# Nanobody substitutions against a MIP18 family-like protein

The target is a bacterial MIP18 family-like domain-containing protein.

Target sequence: MKNLPDEKDIIEILKSVKDPETSFSVYELGIVKHIDYIPEERKLLIHVDFKKRLPSCAACVTIAWVVQKGILDALAKEFMKYPGIEVVETREAPN

Starting nanobody, numbered sequentially along the chain: EVQLVESGGGVVQPGGSLRLSCAASGFTSSSNTMYWYRQAAGIERELIASIDDDGSTYYADSVKGRFTISRDNSENTMYLQMNSLRAEDTGLYYCVKSPGFIGDIYVNIKVWGQGTLVTVSS

Modelled complex:
């Protein structure tokens, strides 16, 4: 088992995690913008952009956040299979 | 598949020279900084030299003036010329590459080679 994912592994993970509303992968939707690894903390920091996917209705916003959390949890689960990654943190990418 | 293969290590007397090579293959990223790290017994890995895509270089004080990093972009190969070798230069030398962009995604995860052993002994 590799300690950390290489470029191909990262692409495969991003393609494997699907948005349940559209069935497109995280990779196809362009949700992930940056990935940083912090070796001192064995932490992967993923910068995401969900802004284009916010619905206009207030009740729909709560549902969108649940879907977003599901996507982020799935990403963390896949990346944490690698021994070098103990923590996955996600942050909103700057505009 | 991304791979880094180091070569050129060996046993040399103090004051001698070695040239290390790092062949890189399988990279899809568009921006590449390459590094040489070394690890002596009982010591953590130390950055000793780096070279950016534009040719800008860095050297640790311990090797400055004695070691020269270079790259041949046409061959996807990085080199470390080591002159005036000392006993304290003994260690395992790693080629390291930071992946850059994969499409529009910046990926800041270093890729490490397996290392090549340099022994400086009289």
């Amino acid at each position: 088992m590799k300690n950390l994912p290489d470029e191909k592994d990262i692409i495969e993970i991003l393609k494997s995690v699907k948005d349940p509303e559209t069935s497109f992968s995280v990779y196809e939707l362009g949700i992930v913008k940056h990935i940083d690894y912090i070796p001192e903390e064995r932490k992967l920091l993923i910068h995401v952009d969900f802004k284009k996917r916010l619905p206009s209705c207030a009740a729909c916003v709560t549902i969108a956040w649940v879907v977003q959390k599901g996507i982020l949890d799935a990403l963390a689960k896949e990346f944490m299979k690698y021994p070098g990654i103990e923590v996955v943190e996600t942050r909103e990418a700057p505009n | 598949e991304v791979q880094l293969v180091e070569s050129g290590g060996g046993v040399v007397q103090p004051g001698g020279s070695l040239r290390l090579s790092c062949a890189a293959s399988g990279f899809t990223s568009s921006s590449n900084t390459m590094y040489w790290y070394r690890q002596a017994a009982g010591i953590e890995r130390e950055l000793i030299a780096s070279i950016d895509d534009d040719g800008s270089t860095y050297y640790a004080d311990s090797v400055k003036g004695r070691f020269t990093i270079s790259r041949d972009n046409s061959e996807n190969t990085m080199y470390l010329q080591m002159n005036s070798l000392r006993a304290e230069d003994t260690g395992l030398y790693y080629c390291v590459k930071s992946p850059g962009f994969i499409g529009d995604i910046y990926v800041n995860i270093k890729v490490w080679g397996q290392g090549t052993l340099v022994t400086v002994s009289s």

All structures and binding outcomes here are computed predictions, not measurements.

## Ser29Arg and Ile102Asn

What do Ser29Arg in the binder's CDR1 and Ile102Asn in its CDR3 do, given that the serine hydrogen-bonds to target Glu7 and the isoleucine rests against target Glu7 and Ile11?

The variant is predicted to bind far worse than the starting design, which remains the parent sequence. No reliable pose emerges. Polar asparagine may suit the hydrophobic Ile11 poorly, though either substitution could be responsible.

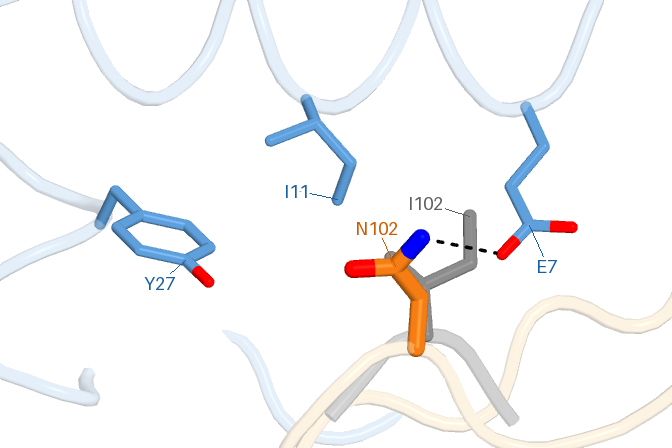
Ile102Asn beside target Glu7, Ile11 and Tyr27, with the old side chain gray, the new one orange and target residues blue. Only one of the repeated predictions is pictured each time, with dashes for its possible hydrogen bonds; only those that persist from model to model count as bonds in the text.

## Pro99Tyr and Ile105Val

In CDR3, Pro99 has no steady target contact, while Ile105 lies against target Tyr27, Val32 and Ile35. How do Pro99Tyr and Ile105Val fare?

This variant is predicted to bind better, and both substitutions enter the parent sequence. Binder Tyr99 reaches target Asp6 and Glu7, while Val105 keeps target Val32 and Ile35 but gives up Tyr27. The ring's added contact surface may explain the gain, although its effect is not isolated.

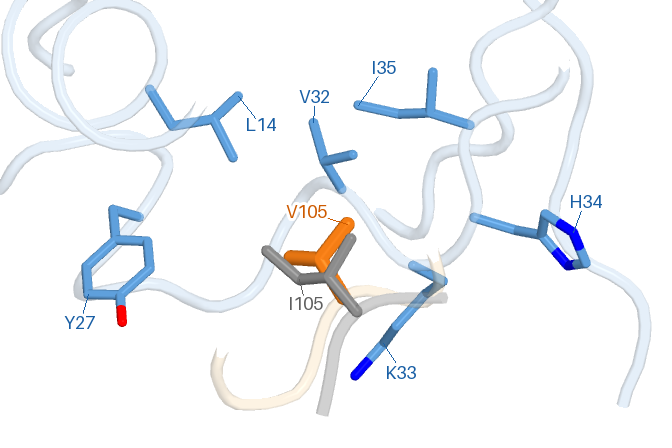
Ile105Val among target Leu14, Tyr27 and Val32 through Ile35.

## Tyr58Lys

Does Tyr58Lys matter, at a CDR2 position with no lasting target contact?

Predicted binding is about the same, so the parent sequence keeps tyrosine. Lysine finds no steady partner either, which probably explains the indifference.

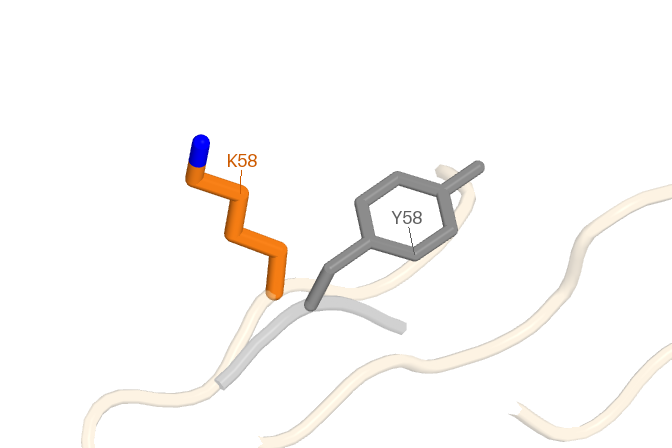
Tyr58Lys, with no target residue near enough to draw.

## Gly103Met, Asp104Glu and Ile109Glu

Binder Gly103 grazes target Tyr27, Asp104 grazes target Lys33, and Ile109 lightly meets target Leu4, Pro5, Ile10, Tyr37 and Leu44. What follows from Gly103Met, Asp104Glu and Ile109Glu?

Predicted to bind far worse, the variant is dropped. It cannot be placed confidently on the target. A carboxylate in the hydrophobic patch around binder position 109 is a plausible cause, as is losing glycine's flexibility.

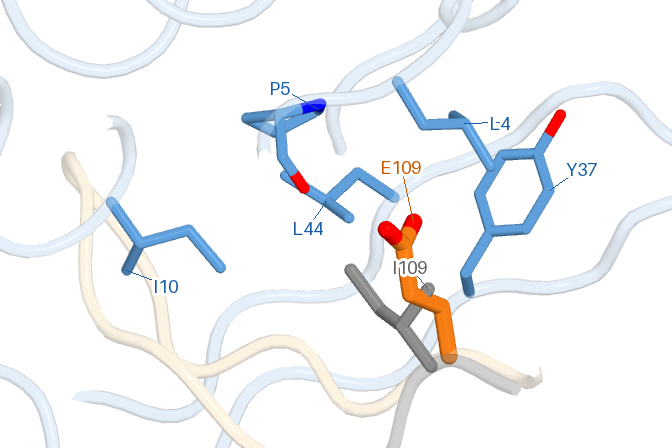
Ile109Glu laid onto the earlier pose, near target Leu4, Pro5, Ile10, Tyr37 and Leu44.

## Ser29Phe and Ile109Arg

What about Ser29Phe and Ile109Arg, replacing a serine hydrogen-bonded to target Glu7 and the isoleucine skimming that same patch?

The variant is predicted to bind far worse than the parent sequence and has no dependable pose. Both charges at binder position 109 now accompany large losses, suggesting that the patch prefers a nonpolar partner, though neither is tested alone.

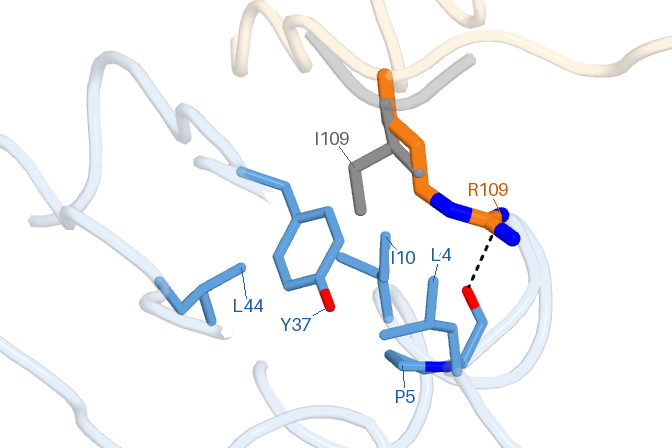
Ile109Arg near target Leu4, Pro5, Ile10, Tyr37 and Leu44.

## Phe27Val and Tyr106Leu

Binder Phe27 brushes target Glu7, while Tyr106 leans on target His34 and forms backbone hydrogen bonds with Lys33 and Ile35 of the same strand. What changes with Phe27Val and Tyr106Leu?

Predicted binding holds level, and neither is kept. Binder Leu106 preserves the strand contacts, so an aromatic ring seems unnecessary there. Binder Val27 has no steady contact, and Thr28 and Ser29 lose their backbone bonds to target Glu7, while Tyr99 gains a hydrogen bond to the backbone of target Pro5.

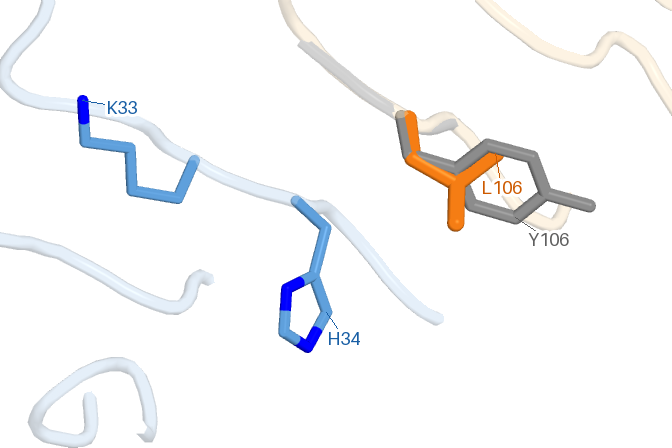
Tyr106Leu beside target Lys33 and His34.

## Ser29Tyr

How does Ser29Tyr fare, when the serine hydrogen-bonds to target Glu7 through both backbone and side chain?

It is predicted to bind about as well as the parent sequence, which stands. Binder Tyr29 has no steady contact and Thr28 loses its bonds to Glu7, while Tyr99 bonds to the backbone of target Pro5. The CDR1 hydrogen bonds appear dispensable or replaceable.

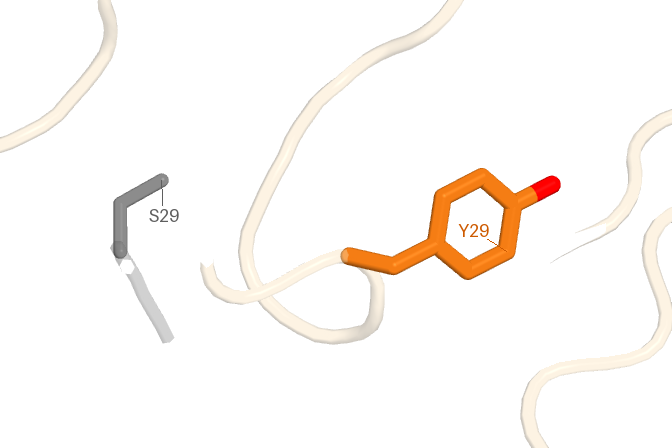
Ser29Tyr, with the old binder laid onto the new pose and no target residue in range.

## Ser98Asn

What comes of Ser98Asn, at a CDR3 position without a steady target contact?

The variant is predicted to bind better and becomes the parent sequence. Asparagine makes no steady contact either, so the contacts do not explain the gain. An influence on loop shape is one possibility.

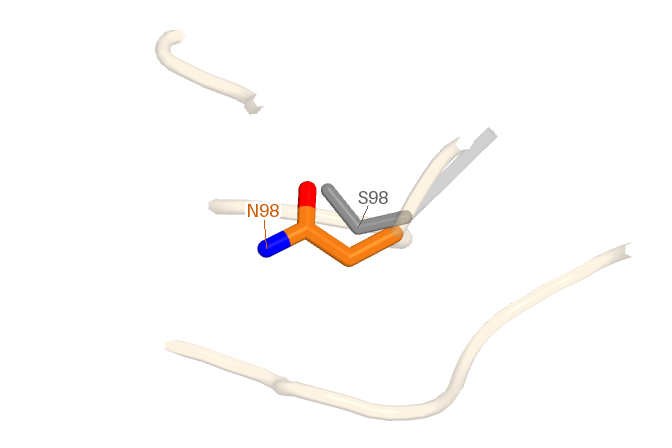
Ser98Asn, with no target residue close enough to show.

## Tyr58Lys with Asn98 in place

Binder Tyr58 still lacks a target partner, so what does Tyr58Lys do in this parent sequence?

Again the prediction is essentially unchanged, and tyrosine stays. The lysine remains out of contact, consistent with a position outside the interface.

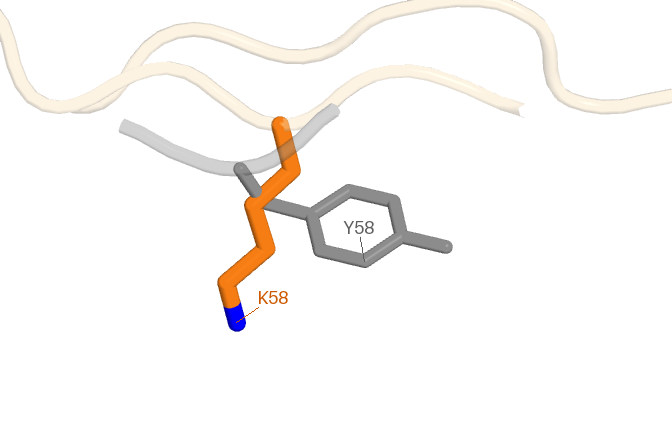
Tyr58Lys, with no target residue within drawing range.

## Tyr106Lys

What happens with Tyr106Lys, where the tyrosine contacts target His34 and pairs its backbone with target Lys33 and Ile35?

This variant is predicted to bind worse and is set aside. Lysine retains those contacts, binder Tyr99 gains a bond to the backbone of target Pro5, and binder Ile102 replaces Val107 against target Ile10. Since leucine is tolerated here, the likely cost is a positive charge close to target Lys33.

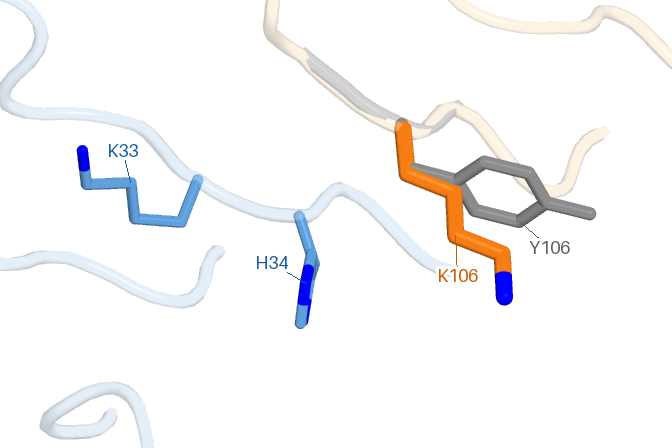
Tyr106Lys next to target Lys33 and His34.

## Asn108Tyr

Binder Asn108 pairs its backbone with target Ile35 and Tyr37, and both touches and hydrogen-bonds to target Asp36. What does Asn108Tyr do?

It is predicted to bind far worse, so asparagine stays. No convincing pose is found. The bulky ring probably cannot reproduce the small amide's bond to Asp36 and may disrupt the backbone pairing on either side.

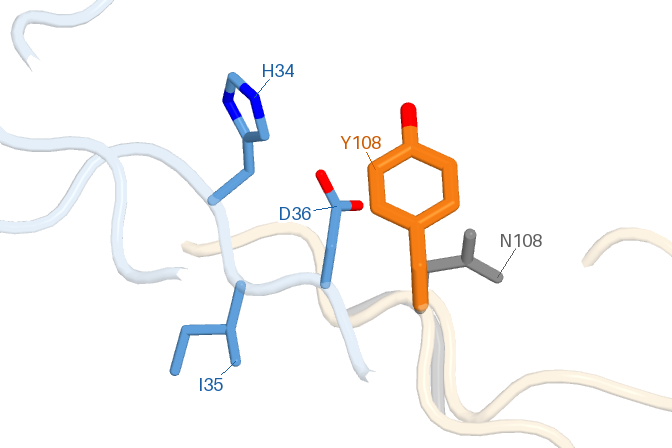
Asn108Tyr beside target His34, Ile35 and Asp36.

## Tyr58Lys and Lys110Gly

How do Tyr58Lys and Lys110Gly behave together, when neither original residue steadily touches the target?

The variant is predicted to bind worse, leaving the parent sequence unchanged. Neither new residue makes steady contact, and binder Ser29 loses its bonds to target Glu7. Tyr58Lys alone is neutral, which points to Lys110Gly or the combination, but the contacts give no clear reason, since Ser29Tyr sheds those bonds harmlessly.

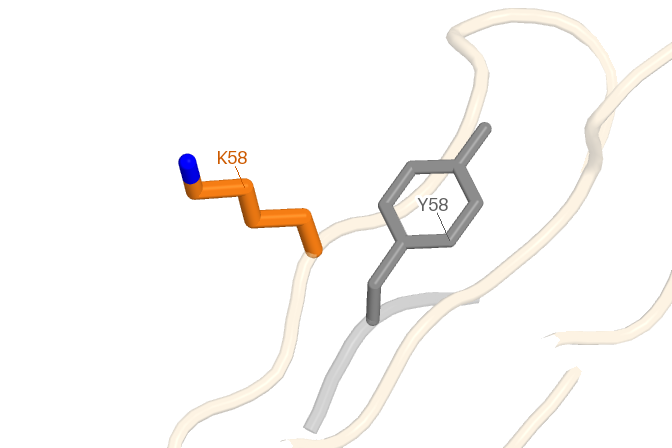
Tyr58Lys in this pair, with no target residue close enough to draw.

## Tyr99Trp

Binder Tyr99 sits against target Asp6, Glu7 and Ile10. What is the effect of the larger ring in Tyr99Trp?

Predicted binding is much the same, and tyrosine is retained. Tryptophan covers target Asp6 and Glu7, while binder Ile102 picks up target Ile10. Binder Thr28 settles against Glu7 as Ser29 loses its bonds to it. Either ring seems adequate for this surface.

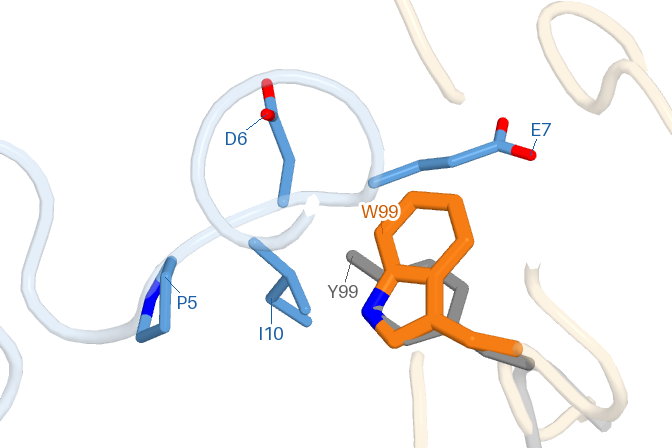
Tyr99Trp near target Pro5, Asp6, Glu7 and Ile10.

## Asp104Asn

Does removing a negative charge through Asp104Asn matter, where the aspartate only grazes target Lys33?

The variant is predicted to bind about equally well and is not adopted. Asparagine makes the same glancing contact, suggesting that attraction to Lys33 contributes little here.

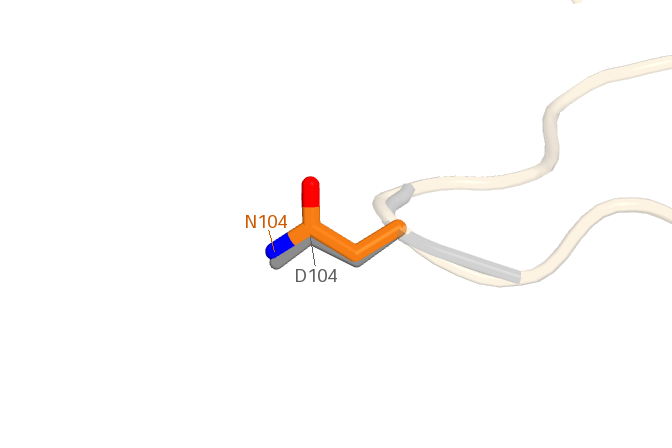
Asp104Asn, with no target residue near enough to show.

## Ile102Leu, Asp104Glu and Asn108Ile

Binder Ile102 contacts target Glu7 and Ile11, Asp104 brushes target Lys33, and Asn108 bonds to target Ile35, Asp36 and Tyr37. What results from Ile102Leu, Asp104Glu and Asn108Ile?

The variant is predicted to bind far worse and is discarded. In a shifted pose, binder Leu102 keeps only target Glu7, Glu104 has no steady contact, and Ile108 keeps only its backbone pairing with target Ile35. Binder Thr28 and Ser29 also lose bonds to Glu7. New packing of binder Val107 against target Val32, and Ile109 against target Ile10 and Ile35, apparently cannot compensate. Losing the amide at position 108 is a likely contributor.

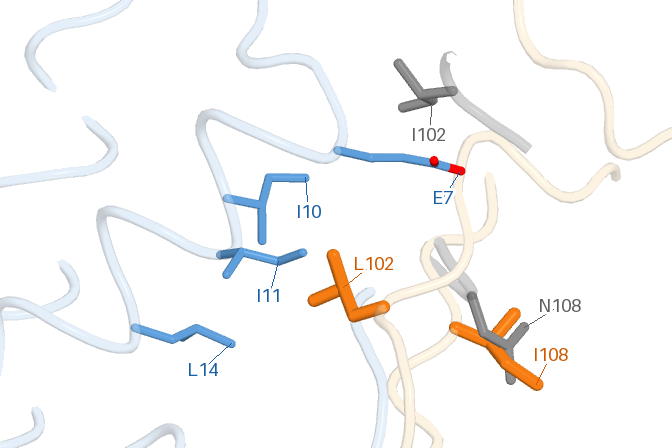
Asn108Ile and Ile102Leu, with the old binder laid onto the new pose and target Glu7, Ile10, Ile11 and Leu14 drawn.

## Ser31Ile, Asp53Ser and Lys110Gly

What do Ser31Ile, Asp53Ser and Lys110Gly do, with one in each CDR and none replacing a steady target contact?

Together they yield a variant predicted to bind better, and all three join the parent sequence. The new residues also lack steady contacts. Binder Thr28 gains packing against target Glu7, while Ser29 loses its bonds there. These changes do not explain the gain, and no single substitution earns the credit. Lys110Gly accompanies both a loss and a gain, so its partners seem to matter.

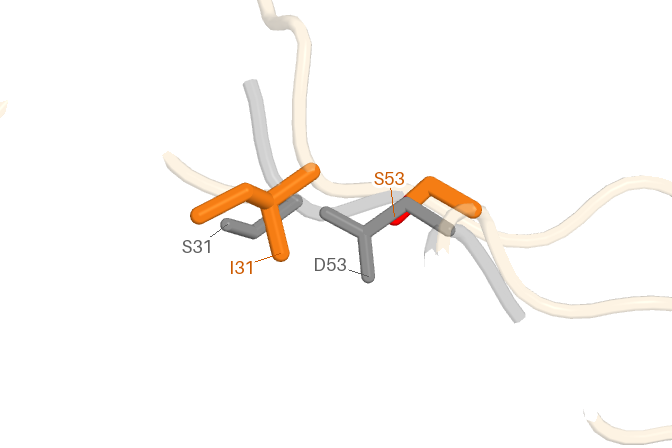
Ser31Ile and Asp53Ser, with no target residue in drawing range.

## Ile102Phe and Gly103Lys

Binder Ile102 now nestles against Glu7, Ile10 and Ile11 on a target helix, and Gly103 skims target Tyr27. How do Ile102Phe and Gly103Lys fare?

This variant is predicted to bind far worse than the parent sequence, with no trustworthy pose. Both substitutions add bulk, so crowding at the helix or a changed loop shape could be responsible.

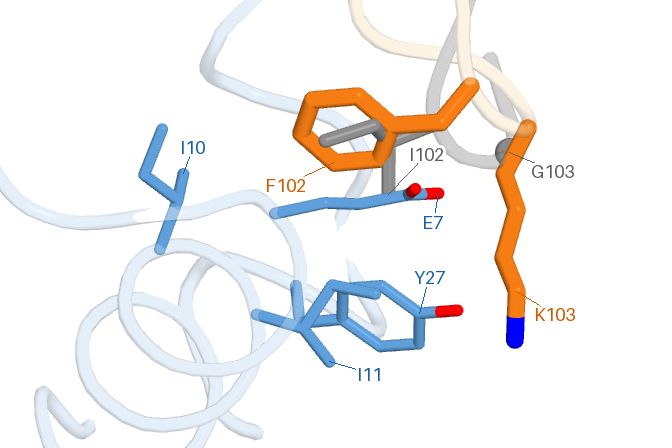
Ile102Phe and Gly103Lys near target Glu7, Ile10, Ile11 and Tyr27.

## Tyr106Gly and Asn108Glu

What follows from Tyr106Gly and Asn108Glu, replacing the residues that pair with the target strand from Lys33 to Tyr37?

Predicted binding is far worse, and neither is kept. The variant has no reliable placement. Glycine may loosen the binder's strand and forfeit packing against target His34, while glutamate would bring a like charge toward target Asp36.

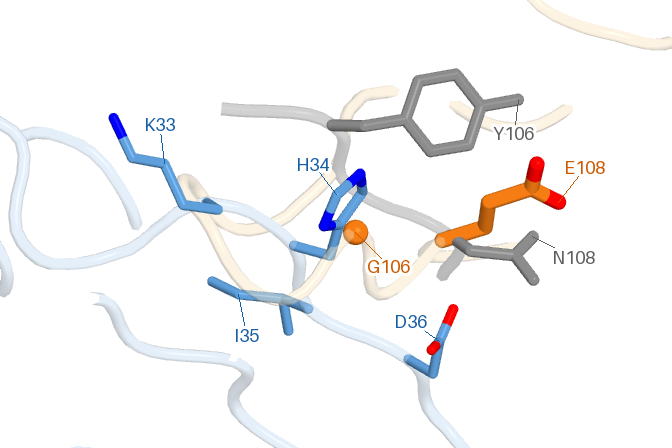
Asn108Glu and Tyr106Gly laid onto the earlier pose, beside target Lys33 through Asp36.

## Tyr99His, Tyr106Pro and Asn108Val

Binder Tyr99 touches target Asp6 and Glu7, while Tyr106 and Asn108 hold the target strand. What happens with Tyr99His, Tyr106Pro and Asn108Val?

The variant is predicted to bind far worse than the parent sequence, and its pose is unresolved. Proline lacks the backbone NH used in strand pairing, and valine's side chain cannot hydrogen-bond to target Asp36. Both are plausible causes, though histidine may contribute.

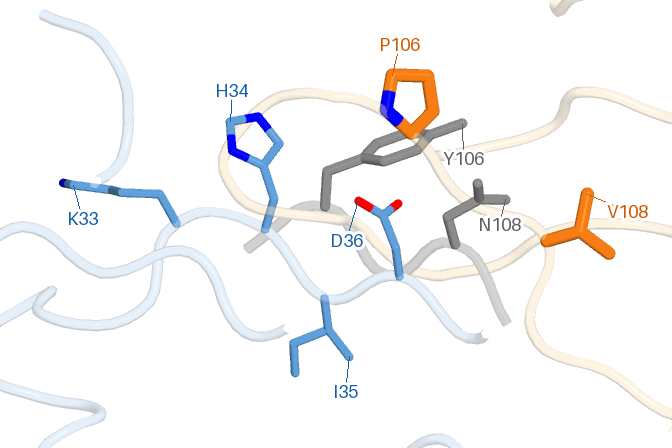
Asn108Val and Tyr106Pro laid onto the earlier pose, beside target Lys33 through Asp36.

## What the predictions favor

The best design carries Ser31Ile, Asp53Ser, Ser98Asn, Pro99Tyr, Ile105Val and Lys110Gly. It is predicted to bind far better than the start, with moderate confidence in the modeled interface.

Final sequence: EVQLVESGGGVVQPGGSLRLSCAASGFTSSINTMYWYRQAAGIERELIASIDSDGSTYYADSVKGRFTISRDNSENTMYLQMNSLRAEDTGLYYCVKNYGFIGDVYVNIGVWGQGTLVTVSS

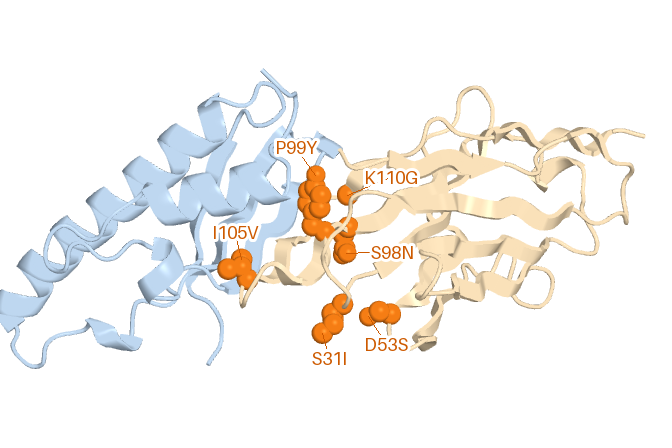
The final complex, with the target pale blue, the binder pale orange and side chains that differ from the start as orange spheres.

The predictions favor a CDR3 that pairs its backbone with target Lys33, Ile35 and Tyr37 through binder positions 106 and 108. Position 106 accepts tyrosine or leucine against target His34. Position 108 favors asparagine, which bonds to target Asp36, and every variant replacing it is predicted to bind far worse.

Aliphatic side chains surround this pairing: binder Ile102 and Val107 meet the target helix around Ile10, Val105 meets target Val32 and Ile35, and Ile109 meets target Tyr37 and Leu44. Tyrosine or tryptophan at binder position 99 covers target Asp6 and Glu7. Binder Thr28 also bonds to Glu7, though the CDR1 bonds seem less important, and substitutions outside the contact surface can still help.

The predictions argue against lysine at binder position 106. On the weaker evidence of combined substitutions, they also disfavor glycine or proline there, a charge at 109, and replacing Ile102 or Gly103.